Mutating an antibody against the molybdopterin synthase sulfur carrier subunit

An arginine on a helix, with a proline a few residues to either side, marks the site studied here on the molybdopterin synthase sulfur carrier subunit from Acidobacteriota. The binder was an antibody Fv. Every structure, gain, loss and neutral effect described below was computed rather than measured.

Target sequence: MRVQVLFFGVLRDLVGRASETLELDEDATVADVLEHYQSRIPKIREMLPSLALSVNQHYSGPGAVLGNGDEVALLPPVSGGACR

Starting antibody: VH: DVQLQESGPSLVKPSQTLSLTCSVTGDSVTSIPWSWIRKFPGNRLEYMGYVDLDGDTYYNPSLKSRISITRDTSKNQYYLDLNSVTTEDTATYYCANFNLDYWGQGTLVTVSA VL: DIVLTQSPATLSVTPGNSVSLSCRASQSLVWLVHWYQQKSHESPRLLIKYADIRASGIPSRFRGRGRGTRFRLSINSVETEDFGMYFCQQPVTLNVTFGGGTKLEIK

This is the structural model for those sequences.
């Protein structure tokens, strides 16, 4: 299945894009998305404690099961210059 | 199906370099970071470091002056070198992926005169 | 370094009874703890990731919980195959660290 991953704030800079499509196995979870990006960019691991997760604009935990076409947002904490 | 297998000597003399090889099958050594971990007698686990997708490394600060992790992309292998070993380096050494959900079988290395 | 303190060091249990293993962190990990099982002469096996998500193929009798600095692994109705070492692990820093382990043994 395919999901759309959205990156905000410092994550957008680290990944180098605002979004991308990620292909996952059936019954994959938000945790599988996190594991993909921290393997690609190890420093993301250190950001995980402050990261908010959403699926289709609803806050979620790492155990949320994903479906085809879902939108997963990785939301770092807002600082004094946050984007809208 | 990802598999990792450690190889190297089981006995190393003090002051020598401990050198181990991890052979990776079912994935590329360039696809993710790959790790070394060791387990001491008494069941203490210690993360040693990794080599990442670009060949850049991270090392446990306690080992930083003695450790080297390298890779050979043509053989799909990565390596551990630990310099100036002592009996305190006697441990079972494991290779593993970055997320630590795939581990090799482990190889016991004894450091003894 | 983030220190993980596991208790008890050894836990003796009769098969069929339930147990709970403790892991305490030196700083908040939010939900970022993994649990591993290691039986004699085997490599570590991932059981629980992110405090409460069972890894693939892990029986439902294994359950994780906790947040912040206090985490627990529960095993309902312990089976004879469950005896061995259990380690918690923090995946927050690049220098990941493990707890000292709990040995689960037959009473």

Residues are numbered sequentially along each chain, not by an antibody scheme. Antibody residues are labelled heavy-chain or light-chain. Each step mutated the best design so far, called the template, and was judged against it.

In the starting model, heavy-chain F98 in CDR-H3 lay against target Q38, S39, P42 and R45, and its backbone hydrogen-bonded to R45. Light-chain Y50 in CDR-L2 covered target A31, E35 and P62, while CDR-L1 met target L48 and P49.

The first step introduced heavy-chain F98Q, and the predicted verdict for binding was a large impairment. The antibody could no longer be placed reliably on the target. Glutamine is flexible and polar, and probably could not replace the broad ring that had rested on target P42 and its neighbours. The starting design remained the template.

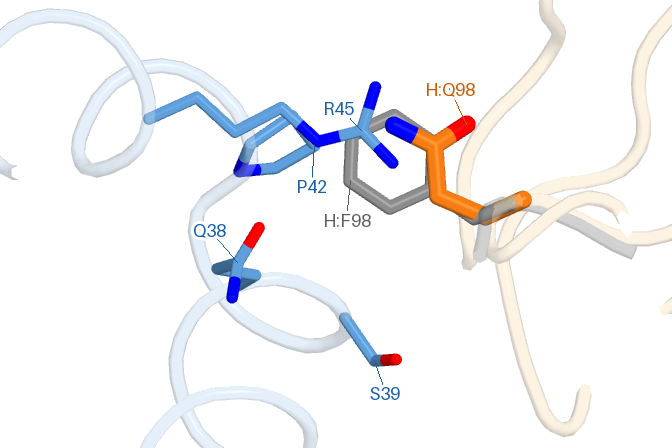
Heavy-chain F98Q, with the old side chain in gray, the new one in orange, and target Q38, S39, P42 and R45 in blue. Each close-up shows one of several predicted models, with close polar atoms joined by dashes; the text follows the consensus of the predictions, so the two can differ.

The computed outcome of light-chain V92A, in CDR-L3, was an improvement in engagement of the target. Valine had contacted target P49 and shared a backbone-to-backbone hydrogen bond with target E46, whereas alanine only grazed these residues and target R45. That arginine lost a hydrogen bond to the backbone of light-chain P91 and gained contact with light-chain L94. These contacts did not clearly explain the gain. The variant became the template.

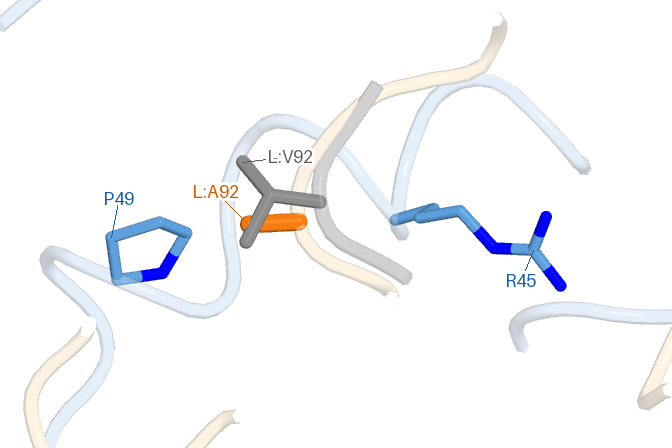
Light-chain V92A beside target R45 and P49.

Pairing light-chain V30R with light-chain V96T was predicted to hurt binding badly. In CDR-L1, the valine that had rested on target P49 gave way to an arginine salt-bridged to target D32, and the antibody sat differently. In CDR-L3, threonine lost the valine's faint contact with target R45. The new salt bridge apparently did not make up for leaving the earlier arrangement, and neither mutation was kept.

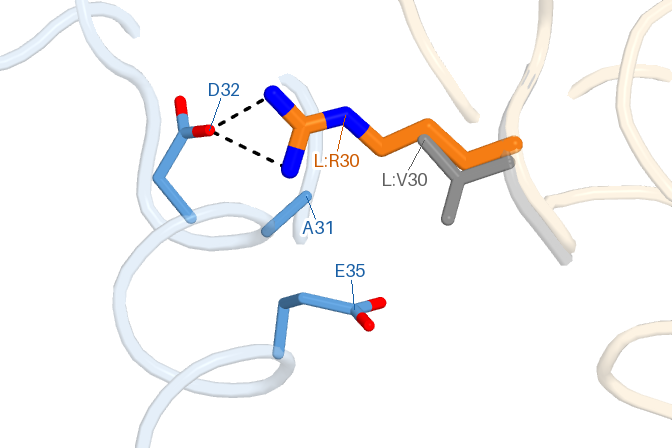
Light-chain V30R near target A31, D32 and E35, with the old binder laid onto the new pose.

When heavy-chain I32V was introduced with light-chain V30R, the modelled verdict was impairment. The arginine again paired with target D32 in an altered pose. Heavy-chain position 32, in CDR-H1, moved from target S39 to target Y59, so the rearrangement involved both antibody chains. The template stayed as it was.

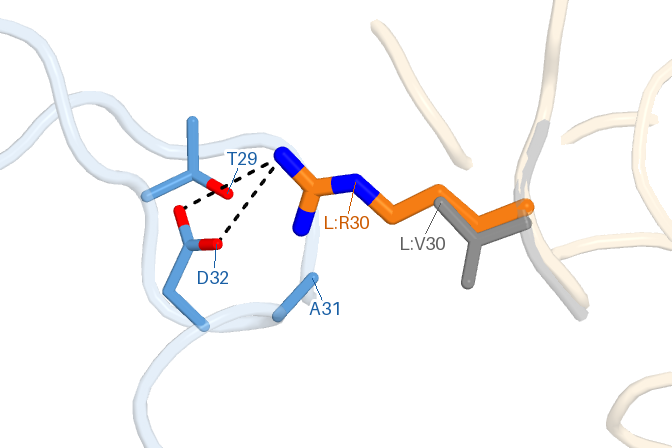
Light-chain V30R near target T29, A31 and D32, with the old binder laid onto the new pose.

For heavy-chain F98I with light-chain K49M, the predicted outcome was a large loss, and no dependable pose emerged. Isoleucine kept the hydrophobic character of phenylalanine but not its flat face. Methionine removed the framework charge that had paired with target E35. Either could have mattered, and both were discarded.

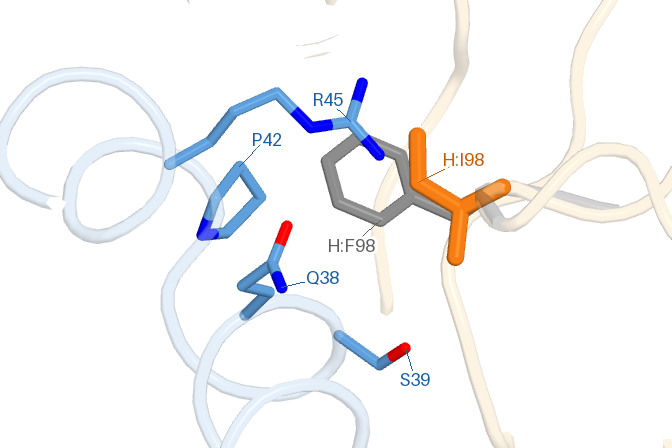
Heavy-chain F98I, laid onto the template's pose, with target Q38, S39, P42 and R45.

The heavy-chain mutations P33N and L53V together hurt predicted binding. In CDR-H1, proline had simply leaned on target S39. Asparagine, which has the backbone NH that proline lacks, hydrogen-bonded to that serine's backbone through both main chain and side chain, and reached target P42. In CDR-H2, however, the shorter valine hardly reached target R40, where leucine had fitted. Heavy-chain N99 also traded its hydrogen bond with target S39 for one with the backbone of target E35, and light-chain Y50 lost its bond to that glutamate. The losses seemed to outweigh the gains, and the pair was dropped.

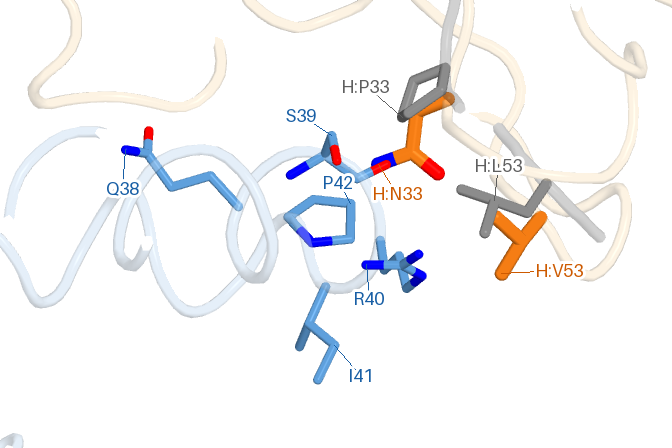
Heavy-chain P33N and L53V along target Q38 to P42.

With heavy-chain Y50S and light-chain Y50D in place, the computed verdict was severe impairment, and the complex had no trustworthy arrangement. The heavy-chain tyrosine had covered target P42. The light-chain tyrosine had covered target A31, E35 and P62 while hydrogen-bonding to target E35 and Q38. Small polar residues probably left those surfaces uncovered, though the share of each was unknown. Both tyrosines stayed.

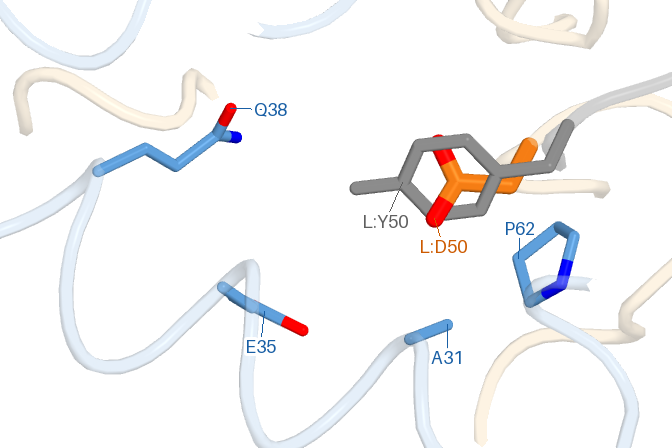
Light-chain Y50D with target A31, E35, Q38 and P62.

The expected outcome of heavy-chain P33R with heavy-chain F98K was a large loss of engagement. Both original residues had touched target S39, and the variant found no convincing pose. Removing the ring may have been enough, and extra positive charge near target R40, K43 and R45 may have added repulsion. The template was unchanged.

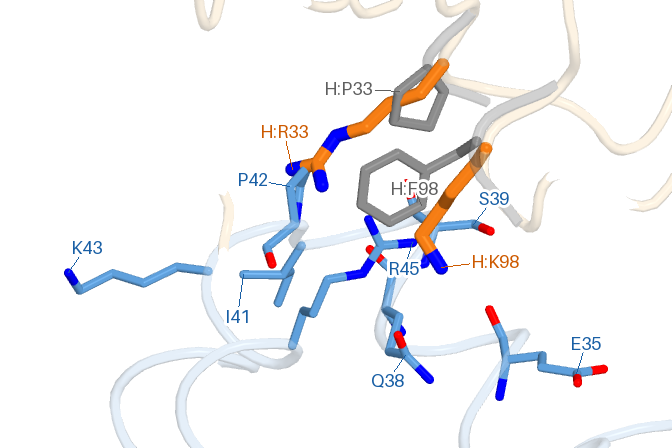
Heavy-chain F98K and P33R, laid onto the template's pose, near target Q38, S39, P42, K43 and R45.

On its own, heavy-chain Y50R in CDR-H2 was predicted to hurt binding greatly. The ring's contact with target P42 disappeared, and the new arginine sat close to the like-charged target R45. Light-chain L94 also came away from both of those residues. Lost packing and repulsion were each plausible causes, and the tyrosine was retained.

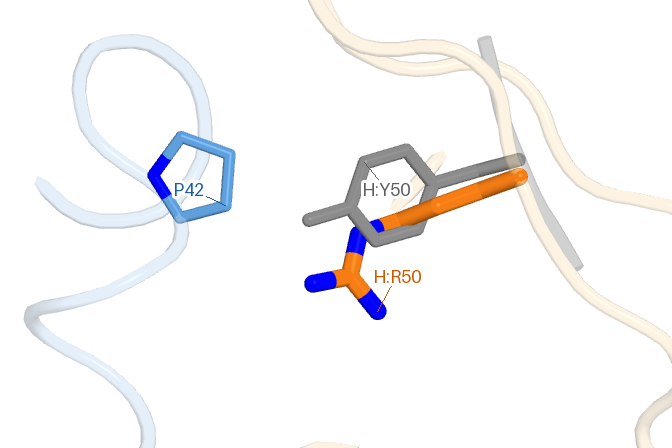
Heavy-chain Y50R beside target P42.

When light-chain V30R was introduced alone, the predicted verdict was impairment. Contact with target P49 was again exchanged for a salt bridge to target D32 in a different pose, so this mutation was sufficient to move the antibody in this template. The loss was milder than with light-chain V96T, suggesting that the threonine had carried a cost of its own. The variant was set aside.

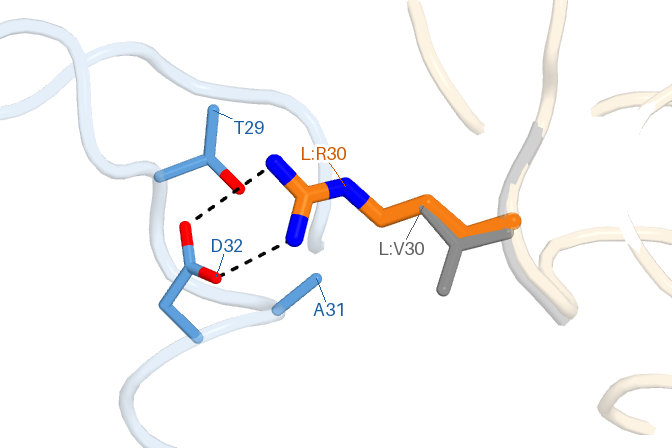
Light-chain V30R with target T29, A31 and D32, the old binder overlaid on the new pose.

For light-chain V30R with light-chain A92F, the modelled outcome was a large loss, with no reliable placement. The valine and alanine had both been near target P49. Two much bulkier side chains may have crowded that loop, but there were no new contacts to confirm this. Neither was carried forward.

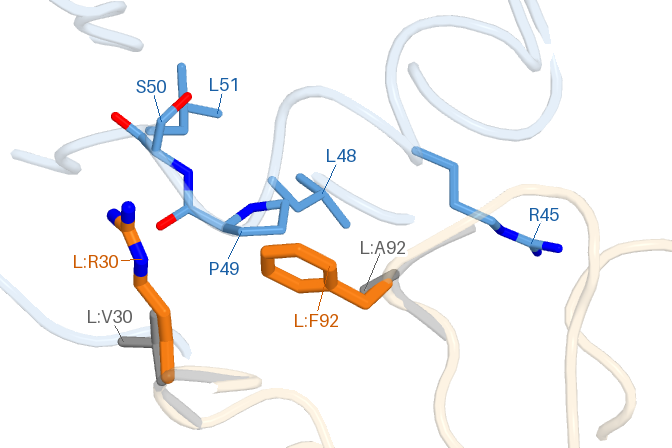
Light-chain A92F and V30R, laid onto the template's pose, with target R45 and L48 to L51.

Combining heavy-chain Y50R with light-chain V96T hurt computed binding severely. Threonine brushed target R45 much as valine had, while the arginine only skimmed target P42, and light-chain L94 again lost both residues. No close approach of like charges appeared this time, which made lost packing on the proline the more consistent explanation at heavy-chain position 50. The template stood.

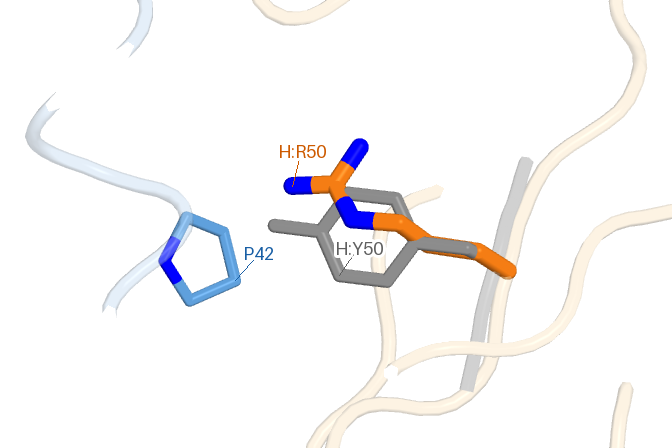
Heavy-chain Y50R next to target P42.

Once heavy-chain I32V and heavy-chain D101K were introduced, the predicted verdict was improvement. Valine preserved the isoleucine's contact with target S39. The charge reversal in CDR-H3 involved no lasting target contact before or after, but nearby heavy-chain N99 gained a hydrogen bond to target R45. An indirect effect on the loop was possible, although neither mutation could be credited separately. Both entered the template.

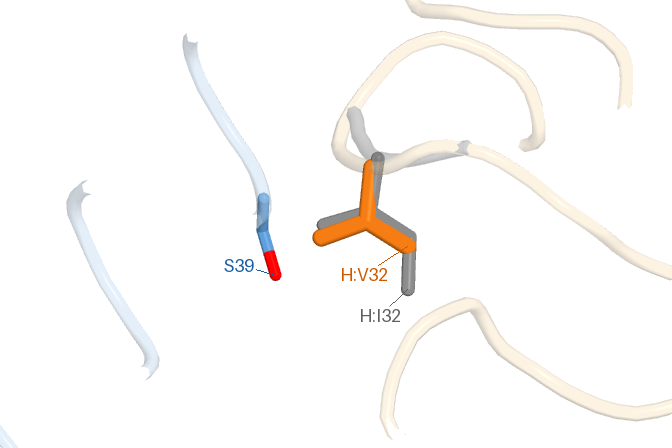
Heavy-chain I32V beside target S39.

The computed outcome of light-chain Y50N with light-chain L94R was a large loss, leaving the pose undetermined. Asparagine was probably too small and polar to span target A31 and P62 as tyrosine had. Arginine replaced a leucine that had lain against target P42 and E46, so the step removed hydrophobic contact in separate parts of the site. Both mutations were rejected.

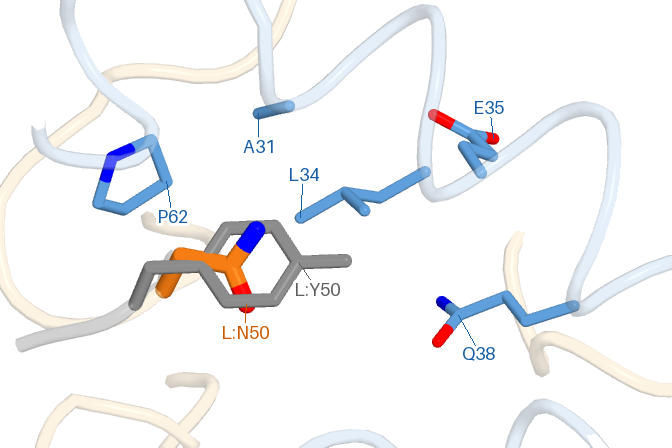
Light-chain Y50N with target A31, L34, E35, Q38 and P62.

Heavy-chain P33A together with light-chain V30R was predicted to help binding. Alanine formed a backbone-to-backbone hydrogen bond with target S39, as asparagine had earlier. This time the arginine stayed on target P49 and hydrogen-bonded to the backbone of target L48, P49 and L51, whose carbonyl oxygens suit its several donor groups. Heavy-chain V32 gained contact with target R40 and heavy-chain D52 with target P42, although heavy-chain N99 lost its bonds to target S39 and R45. The alanine, or the heavy-chain mutations already adopted, may have held the antibody in a pose where this arginine was useful. The pair joined the template, a reminder that a rejected mutation can behave differently in a new background.

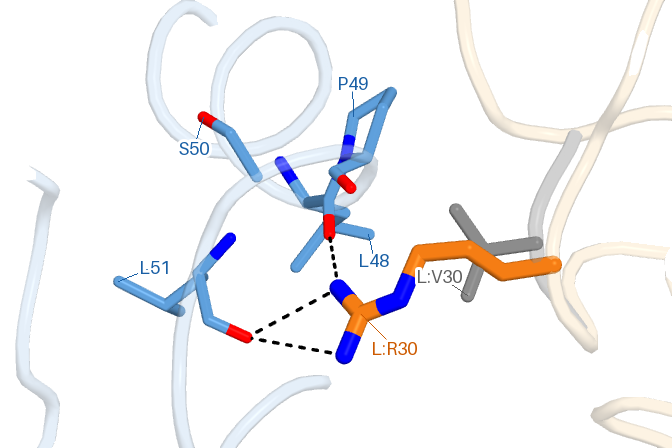
Light-chain V30R with target L48, P49, S50 and L51.

When light-chain R30K and light-chain L32Y were introduced, the modelled verdict was impairment. Lysine still touched target P49, but its hydrogen bonding was confined to the backbone of target L51. Tyrosine kept the leucine's contacts with target L48 and P49 and bonded to the backbone of the former. Elsewhere, light-chain K49 lost a salt bridge to target D32, and light-chain Y50 its bond to target Q38. The narrower reach of lysine or the bulk of tyrosine could have been responsible, and neither was kept.

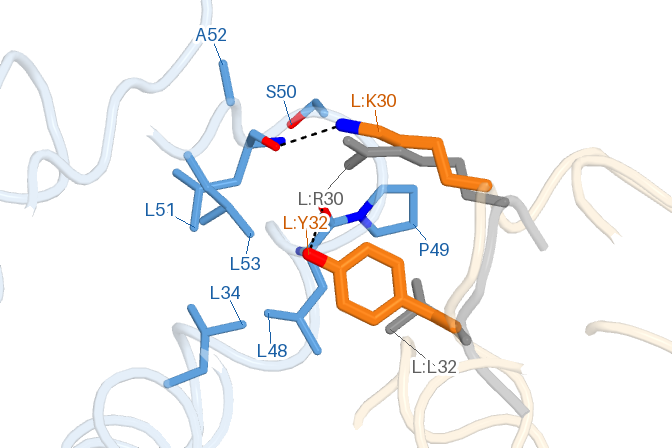
Light-chain R30K and L32Y with target L34 and L48 to L53.

The predicted outcome of heavy-chain D52H with light-chain Y50L was essentially no change. Histidine kept the aspartate's contact with target P42 and added packing against target R40 and a hydrogen bond to its backbone, while heavy-chain L53 lost touch with that arginine. Leucine still covered target A31 and P62 but gave up the tyrosine's contacts with target E35 and Q38. Hydrophobic cover may have been the tyrosine's main role, or the two mutations may have offset each other. The template was retained.

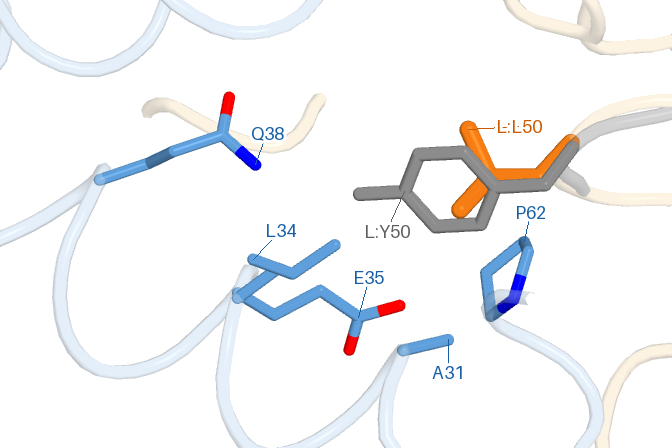
Light-chain Y50L with target A31, L34, E35, Q38 and P62.

The best design overall carried heavy-chain I32V, P33A and D101K with light-chain V30R and V92A, and was predicted to bind far better than the starting antibody.

Final antibody: VH: DVQLQESGPSLVKPSQTLSLTCSVTGDSVTSVAWSWIRKFPGNRLEYMGYVDLDGDTYYNPSLKSRISITRDTSKNQYYLDLNSVTTEDTATYYCANFNLKYWGQGTLVTVSA VL: DIVLTQSPATLSVTPGNSVSLSCRASQSLRWLVHWYQQKSHESPRLLIKYADIRASGIPSRFRGRGRGTRFRLSINSVETEDFGMYFCQQPATLNVTFGGGTKLEIK

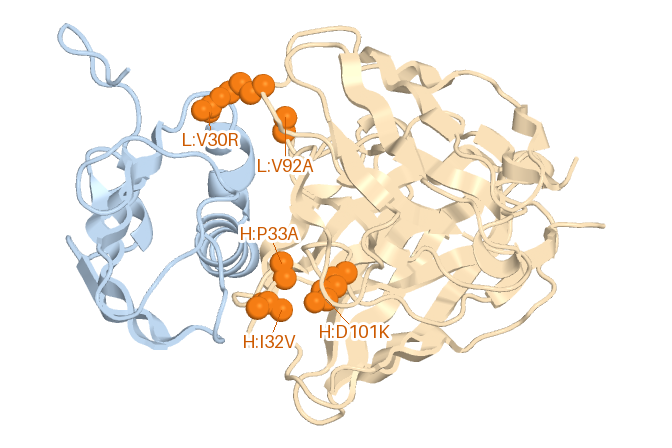
The whole final complex, with the target in pale blue, the binder in pale orange and the side chains that differ from the start as orange spheres.

Against this target, the predictions favored aromatic rings at heavy-chain positions 98 and 50, the first spanning target Q38, S39, P42 and R45 and the second covering target P42. Light-chain position 50 appeared to need a sizeable hydrophobic side chain over target A31 and P62. Around these, the best design kept light-chain L94 on target P42 and E46, light-chain V96 on target R45, heavy-chain L53 on target R40, and light-chain K49 paired with target D32 and E35.

The predictions also favored a small alanine at light-chain position 92 and, as a pair, heavy-chain V32 and K101. In that background they favored heavy-chain A33 together with light-chain R30, both hydrogen-bonding to target backbone. They argued against replacing the heavy-chain rings, especially with polar or positive residues, and against variants with a small polar residue at light-chain position 50, bulk at light-chain position 92, or a salt bridge from light-chain position 30 to target D32 that came with a shifted pose.